User: How does this starting design, a 66-residue minibinder, sit on the plasmid pRiA4b Orf3-like domain-containing protein? The target sequence may cover just one domain.

Target: MAKKAPTAIYQLKISLRDARPPIWRRLLVADTTTLAKLHEIIQIAMGWENYHLHQFITDRTFYGKPSADDWDEVLDERKYTLAQIAPTLKQKFQYEYDFGDGWRHDVLVEKILAPEPKQKYPVCIKGKRACPPENVGGVWGYEEFVAAIQDPAHLEHDSYLDWVGGEFDPEAFALAQINEELGEL

Starting binder: SVEWYAREISKLRQEIEHYEELQRQDPGRYELFSAVLAKDYAKLGRLRREYAVELRRARRHGHHHR

In silico complex, binder last:
């Protein structure tokens, strides 16, 4: 089946809310990108492992995977595109991942551009810092984790390093690897 | 707000159910999932206590809407 051709490219800045120092990514994505696809793109660009629940929030509207739960009016993320939910330059919306740890991402529409003929989309063009480890306990847990692994005298130094797999660099940002994975979508 | 707590509690209950299903599907990682679930259940308890406080506060001030 023919894919819907993009008429515009959105430049998005995705920032992990309350993370200090800032953890963020800058992406170029087609305006026709569904929210279901955008979820996959954000997971790869950030470095999340995609085994928790998520949702998008724009104003008072929630988008995600529909459930039998009648409590939440959650719209089907497969049926809405980026252009439909964020048609305005400088518009912001939220992406929340892991309802236990509460990772909130601010998504800002920085620019709306014409597609470039030889450019592949989606693509990550810039970013800063590593994704926090899965299940580290949200922003507060991450701050304690980083403090512990950076201080050999910390009581939990060795246990946190063992838990994360031996080493963790909070400043790491692997642009080439992110784009390799984005190319496989 | 009262509505905010209700939504947060609902979302956390959905996440817990999701993880309990993952735990059933992969018994070999039971301990890993149990650690995450214990953290989530503790958070749920905190949210429920804060929600109860917020409900009592809303009842004391809820009659000014006219």

Advisor: All structures and binding outcomes here are computed, not measured. The binder lays two helices against a site made mostly of loops. On the first, Arg7 rests on target Phe62, Glu8 pairs with target Arg104, and Lys11 forms a salt bridge with target Glu96 while leaning on Phe99. Binder Glu15 hydrogen-bonds to target His52 and the Leu53 backbone, and binder His18 and Tyr19 meet target Tyr51 and His52. On the second helix, Val36, Lys39 and Lys43 reach target Asn135, Asp101 and Gly100.

User: What happens when the binder's Ser10 goes to Trp and Glu15 to Val?

Advisor: Predicted affinity falls sharply, and the starting sequence remains the working design. Ser10 has no stable contact to lose, whereas valine cannot make Glu15's hydrogen bonds. That is a plausible cause, but the variant has no reliable pose, and the bulky tryptophan may contribute.

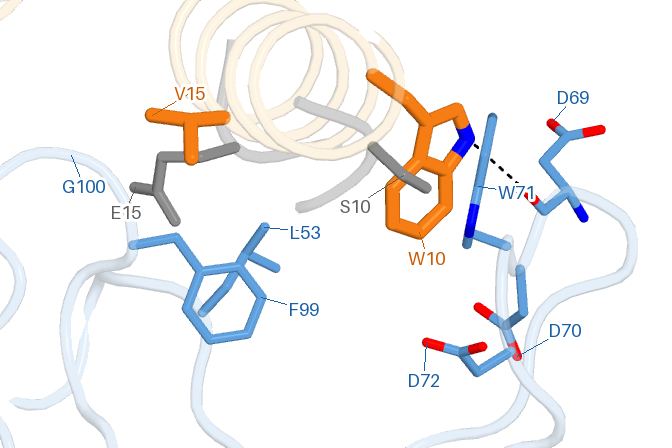
Glu15 to Val and Ser10 to Trp near target Leu53, Trp71 and Phe99, with old side chains gray, new ones orange and target residues blue. In every panel, a dashed line is a polar contact in that particular model; the description keeps to bonds found in a majority of the models.

User: And Glu15 to Met alone?

Advisor: It is a much poorer predicted binder, with no dependable placement, and is dropped. Methionine could in principle copy glutamate's packing against target His52, Leu53 and Phe99, but it lacks the carboxylate. The polar tip therefore seems important, despite the like charge of target Asp98 nearby.

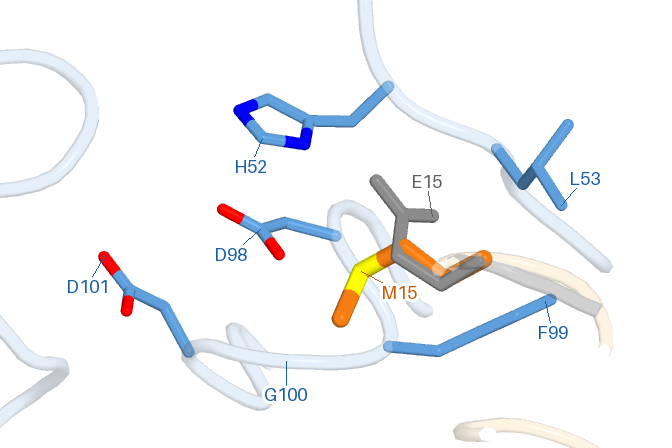
Glu15 to Met, overlaid on the earlier pose, by target His52, Leu53 and Phe99.

User: How about Glu15 to His with Leu22 to Val?

Advisor: The pair badly underperforms in silico and is not kept. Histidine can hydrogen-bond, but its ring probably cannot mimic a carboxylate's geometry. Leu22 only grazes target Tyr51, and without a trustworthy pose its share is unknown.

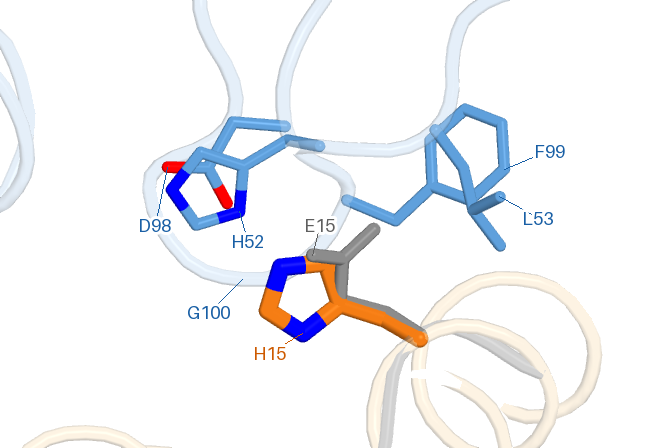
Glu15 to His, superposed on the earlier pose, among target His52, Leu53 and Asp98.

User: What of Ser10 to Lys and Tyr19 to Pro?

Advisor: They are predicted to impair binding severely, so the working design stands. Tyr19 lies against target Tyr51 and hydrogen-bonds to His52. Proline may bend the first helix here, since it lacks a backbone amide hydrogen. No clear pose emerges to show what the lysine does.

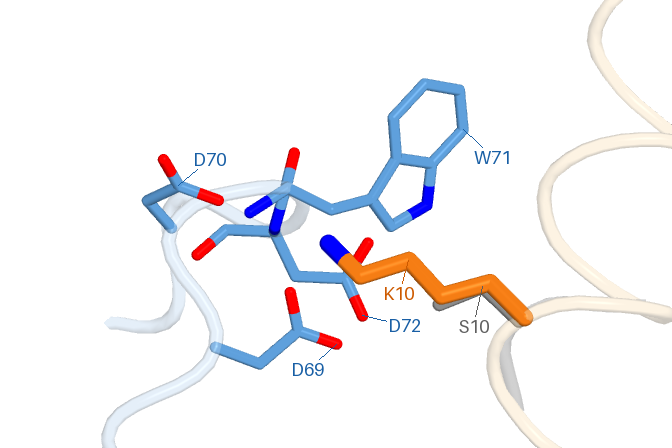
Ser10 to Lys, placed on the earlier pose, beside target Asp69, Asp70 and Trp71.

User: How do Gln23 to Arg and Lys39 to Arg fare?

Advisor: Predicted affinity rises greatly, and this becomes the working design. Position 23 has no steady target contact either way. Arg39 keeps the lysine's salt bridge to target Asp101 and hydrogen bond to the Asn135 backbone, and its broad guanidinium group may serve both partners better. Binder Ser10 and Glu15 also gain hydrogen bonds to the backbone of target Asp69 and Phe99, respectively. Neither mutation can take sole credit.

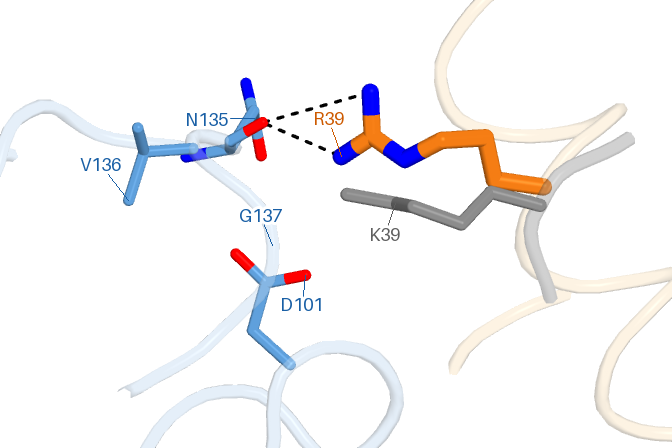
Lys39 to Arg next to target Asp101 and Asn135.

User: Suppose Val36 goes to Ile and Arg39 returns to Lys?

Advisor: That is predicted to be strongly deleterious, so Val36 and Arg39 stay. Isoleucine sits against target Asn135 as valine does. Lys39 holds the Asp101 salt bridge but loses the Asn135 backbone bond. This supports arginine's value, though lysine makes that bond in the starting design, so the isoleucine could be interfering.

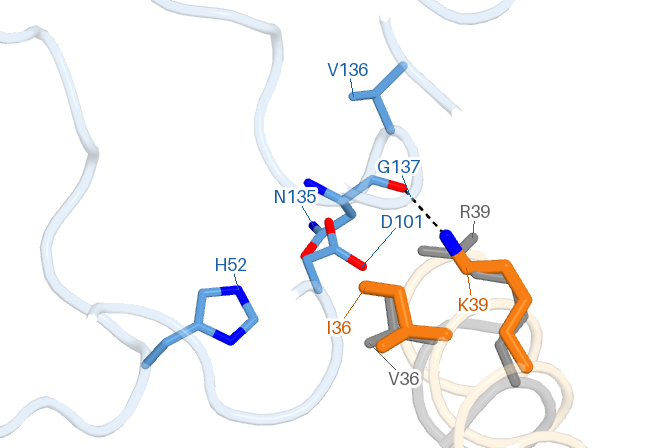
Arg39 to Lys and Val36 to Ile near target Asp101 and Asn135.

User: What does Leu12 to Gln with Glu15 to Asp do?

Advisor: It makes a far poorer predicted binder, which is set aside without a credible pose. Aspartate keeps the charge but is one carbon shorter, perhaps too short to reach target His52 and the Leu53 and Phe99 backbone. Leu12 only brushes target Phe99 and Gly100, but its replacement could matter too.

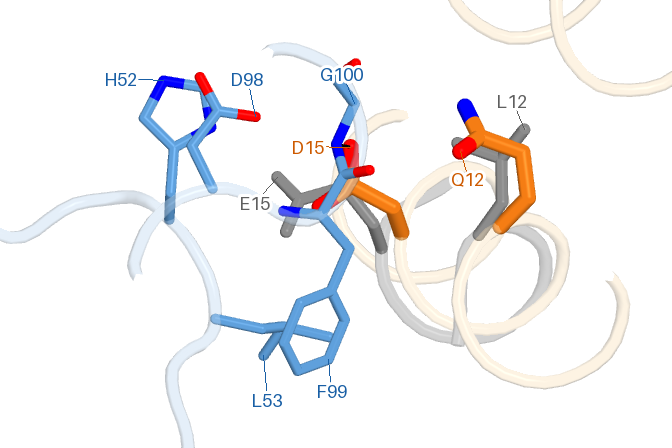
Glu15 to Asp and Leu12 to Gln by target His52, Phe99 and Gly100.

User: And Glu31 to Ala with Asp40 to Asn?

Advisor: These are predicted to be beneficial, and both join the working design. Position 31 has no lasting contact, and position 40 skims target Gly100 before and after. Elsewhere, binder Gln14 now packs against target Asp69. Shedding negative charge may suit this acidic site, but the mutated residues' contacts do not explain the gain.

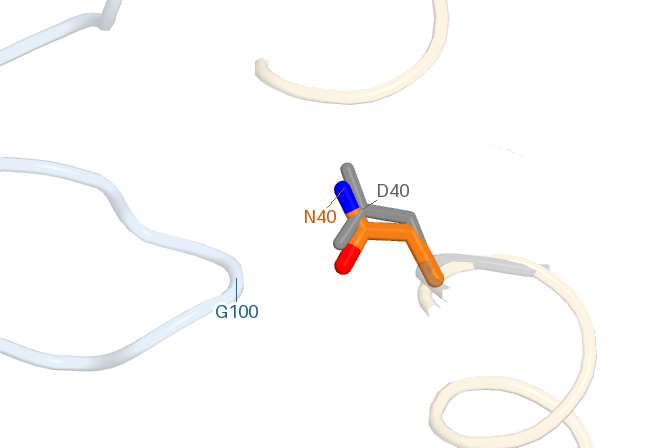
Asp40 to Asn near target Gly100.

User: What about Gln14 to Met and Glu15 to Lys?

Advisor: Predicted affinity falls steeply, and neither is adopted. Methionine gives up the polar group with which Gln14 hydrogen-bonds to target Asp70. Lysine might seem suited to target Asp98, but it cannot accept hydrogen bonds as Glu15 does. The pose is too uncertain to separate these effects.

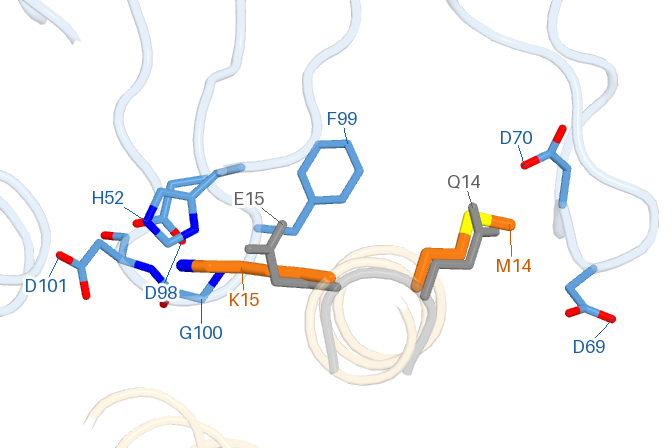
Glu15 to Lys and Gln14 to Met, overlaid on the earlier pose, near target His52, Asp70 and Asp98.

User: How does Arg7 to Pro with Lys11 to Arg compare?

Advisor: It underperforms heavily in silico and is discarded. Arg7 lies on target Phe62 and now also pairs with Asp72. Proline removes that charge and may distort the helix. Arg11 could in principle keep the salt bridge to target Glu96, but no reliable pose shows whether it fits.

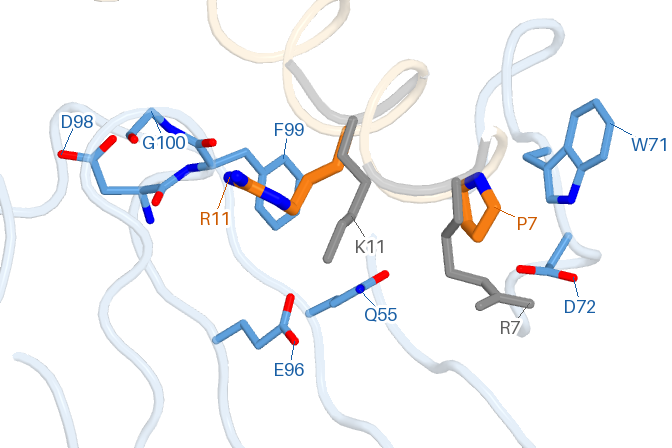
Lys11 to Arg and Arg7 to Pro, set on the earlier pose, near target Asp72, Glu96 and Phe99.

User: And Arg56 to Glu by itself?

Advisor: It is predicted to impair binding greatly, so Arg56 stays. Neither residue steadily touches the target, yet binder Ser10 loses a hydrogen bond to the target Trp71 backbone, Glu15 loses its bond to the Phe99 backbone, and Gln14 slips off Asp69. Long-range repulsion or a shift in the binder's helices is possible, but local contacts offer no explanation.

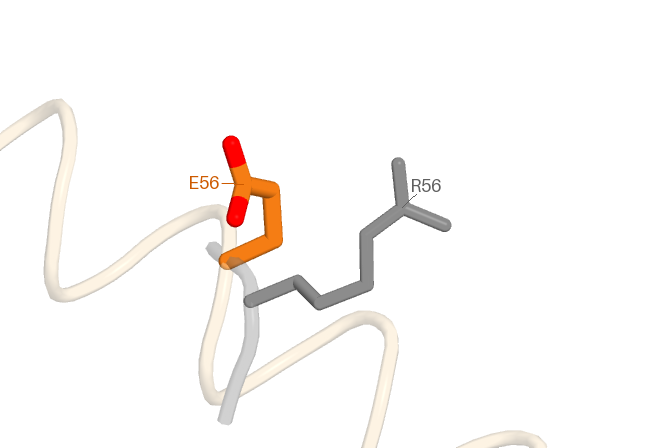
Arg56 to Glu, with no target residue close enough to draw.

User: What comes of Lys11 to Trp and Leu12 to Thr?

Advisor: The result is a much poorer predicted binder and is not carried forward. Trp11 spreads over target Gln55, Phe62 and Phe99, and binder His18 gains packing on His52, but the Glu96 salt bridge disappears. Thr12 also loses leucine's light touch on the target. Extra packing apparently cannot offset these losses.

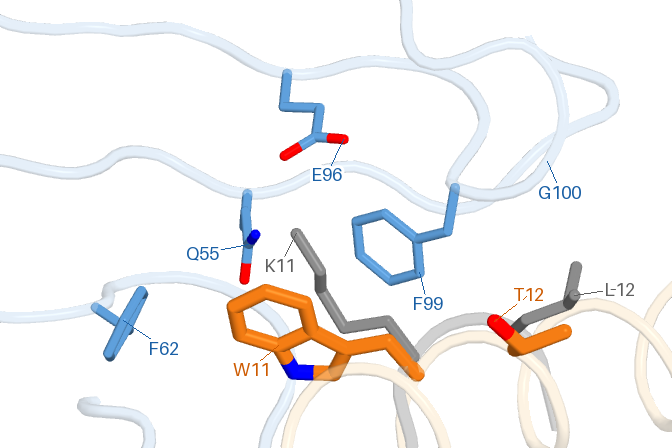
Lys11 to Trp and Leu12 to Thr among target Gln55, Phe62, Glu96 and Phe99.

User: What if Lys11 becomes Val and Lys43 becomes His?

Advisor: Predicted affinity falls a long way, and both lysines stay. Val11 still meets target Phe99 but cannot pair with Glu96. His43 scarcely reaches target Gly100, losing the backbone hydrogen bond, and binder Arg7 loses its salt bridge to Asp72. Both mutated positions seem to need a long, positive side chain, though their effects are entangled.

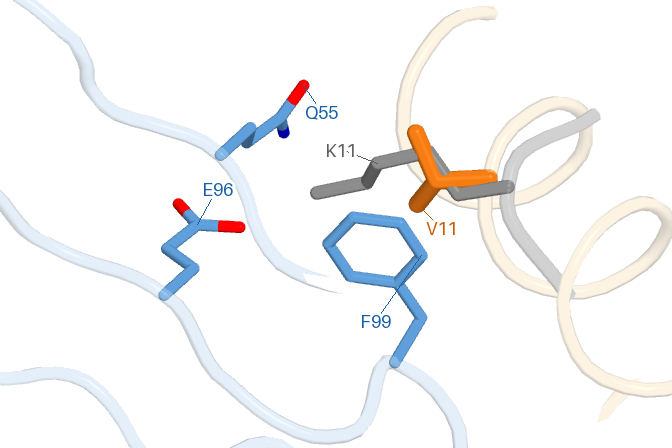
Lys11 to Val beside target Gln55, Glu96 and Phe99.

User: And Arg7 to Asn with Lys43 to Phe?

Advisor: This is predicted to be highly deleterious and is rejected, with no convincing pose. Asparagine is uncharged and probably too short to span target Phe62 and Asp72, while phenylalanine's ring cannot hydrogen-bond to the Gly100 backbone. Either loss could be responsible.

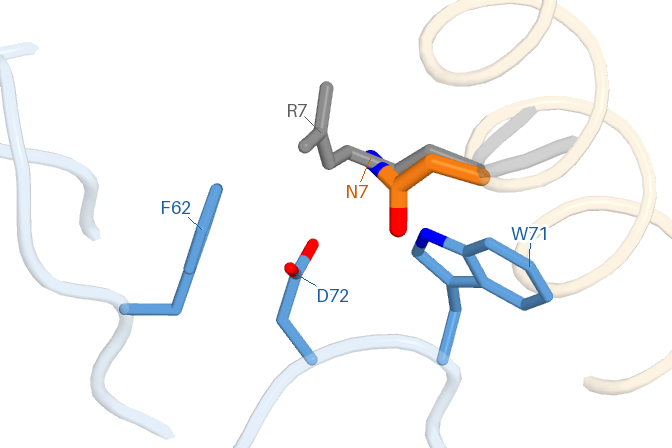
Arg7 to Asn, superposed on the earlier pose, by target Phe62, Trp71 and Asp72.

User: How do Lys11 to Glu and Glu15 to Ser do?

Advisor: They underperform by a wide margin in silico, leaving the working design unchanged. Glu11 would face target Glu96 with a like charge, and serine is probably too short for Glu15's hydrogen bonds. Both are inferences, since the variant's placement is unresolved.

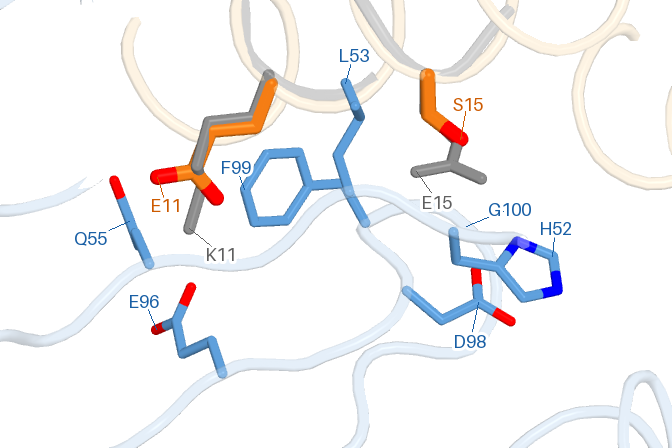
Glu15 to Ser and Lys11 to Glu, placed on the earlier pose, near target His52, Glu96 and Phe99.

User: What about Glu17 to Lys and Arg29 to Lys?

Advisor: The pair is predicted to be neutral and is not kept. Lys17 turns a like-charge approach to target Asp69 into a salt bridge, and Lys29, in the binder's loop, hydrogen-bonds to target Tyr51 as arginine does. The new bridge may be worth little in water, or the two mutations may cancel.

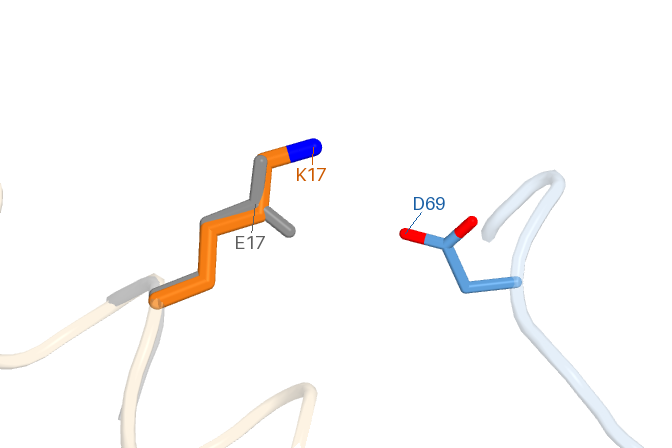
Glu17 to Lys next to target Asp69.

User: And Tyr19 to Ile?

Advisor: It is a better predicted binder and becomes the working design. Tyr19 packs against and hydrogen-bonds to target His52, whereas isoleucine only grazes Tyr51 and His52. However, binder His18 now packs on His52, and binder Leu22 and Phe33 settle against Tyr51. A smaller side chain that, unlike proline, preserves the helix may let its neighbors close in.

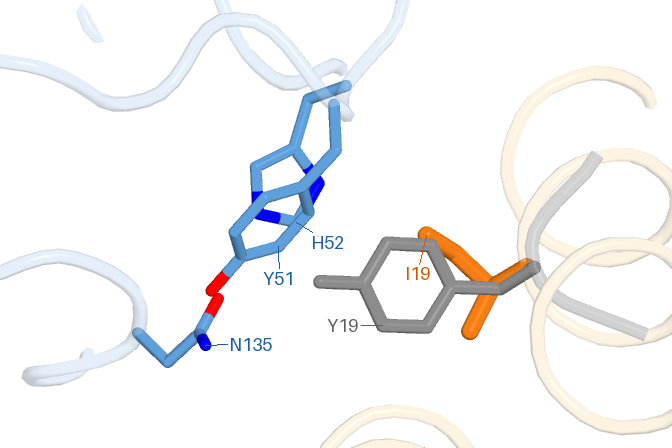
Tyr19 to Ile near target Tyr51, His52 and Asn135.

User: Which design is best overall?

Advisor: The one carrying Tyr19 to Ile, Gln23 to Arg, Glu31 to Ala, Lys39 to Arg and Asp40 to Asn. It far outperforms the start in silico, with a confidently modelled interface.

Final binder: SVEWYAREISKLRQEIEHIEELRRQDPGRYALFSAVLARNYAKLGRLRREYAVELRRARRHGHHHR

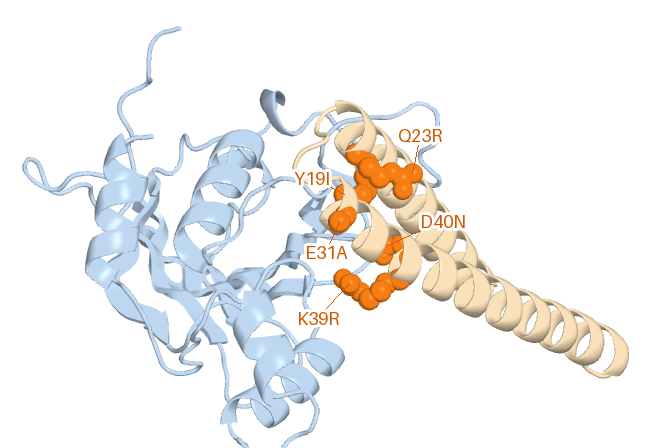
The final complex, with the target pale blue, the binder pale orange and side chains that differ from the start as orange spheres.

User: So what does this target want from a binder?

Advisor: The predictions favor glutamate at binder position 15, hydrogen-bonding to target His52 and the Leu53 and Phe99 backbone. Around it they favor long, positive side chains: Arg7 for target Phe62 and Asp72, Lys11 for Glu96 and Phe99, Arg39 for Asp101 and Asn135, and Lys43 for Gly100. That evidence comes from paired mutations, so individual contributions are uncertain. Near target Tyr51 and His52, they favor a compact Ile19, with binder His18, Leu22 and Phe33 doing the packing.

They argue against replacing Glu15, trading hydrogen bonds or salt bridges for hydrophobic contact, and putting proline in the first helix. Added negative charge also looks risky, even at a position like 56 that has no steady contact with the target.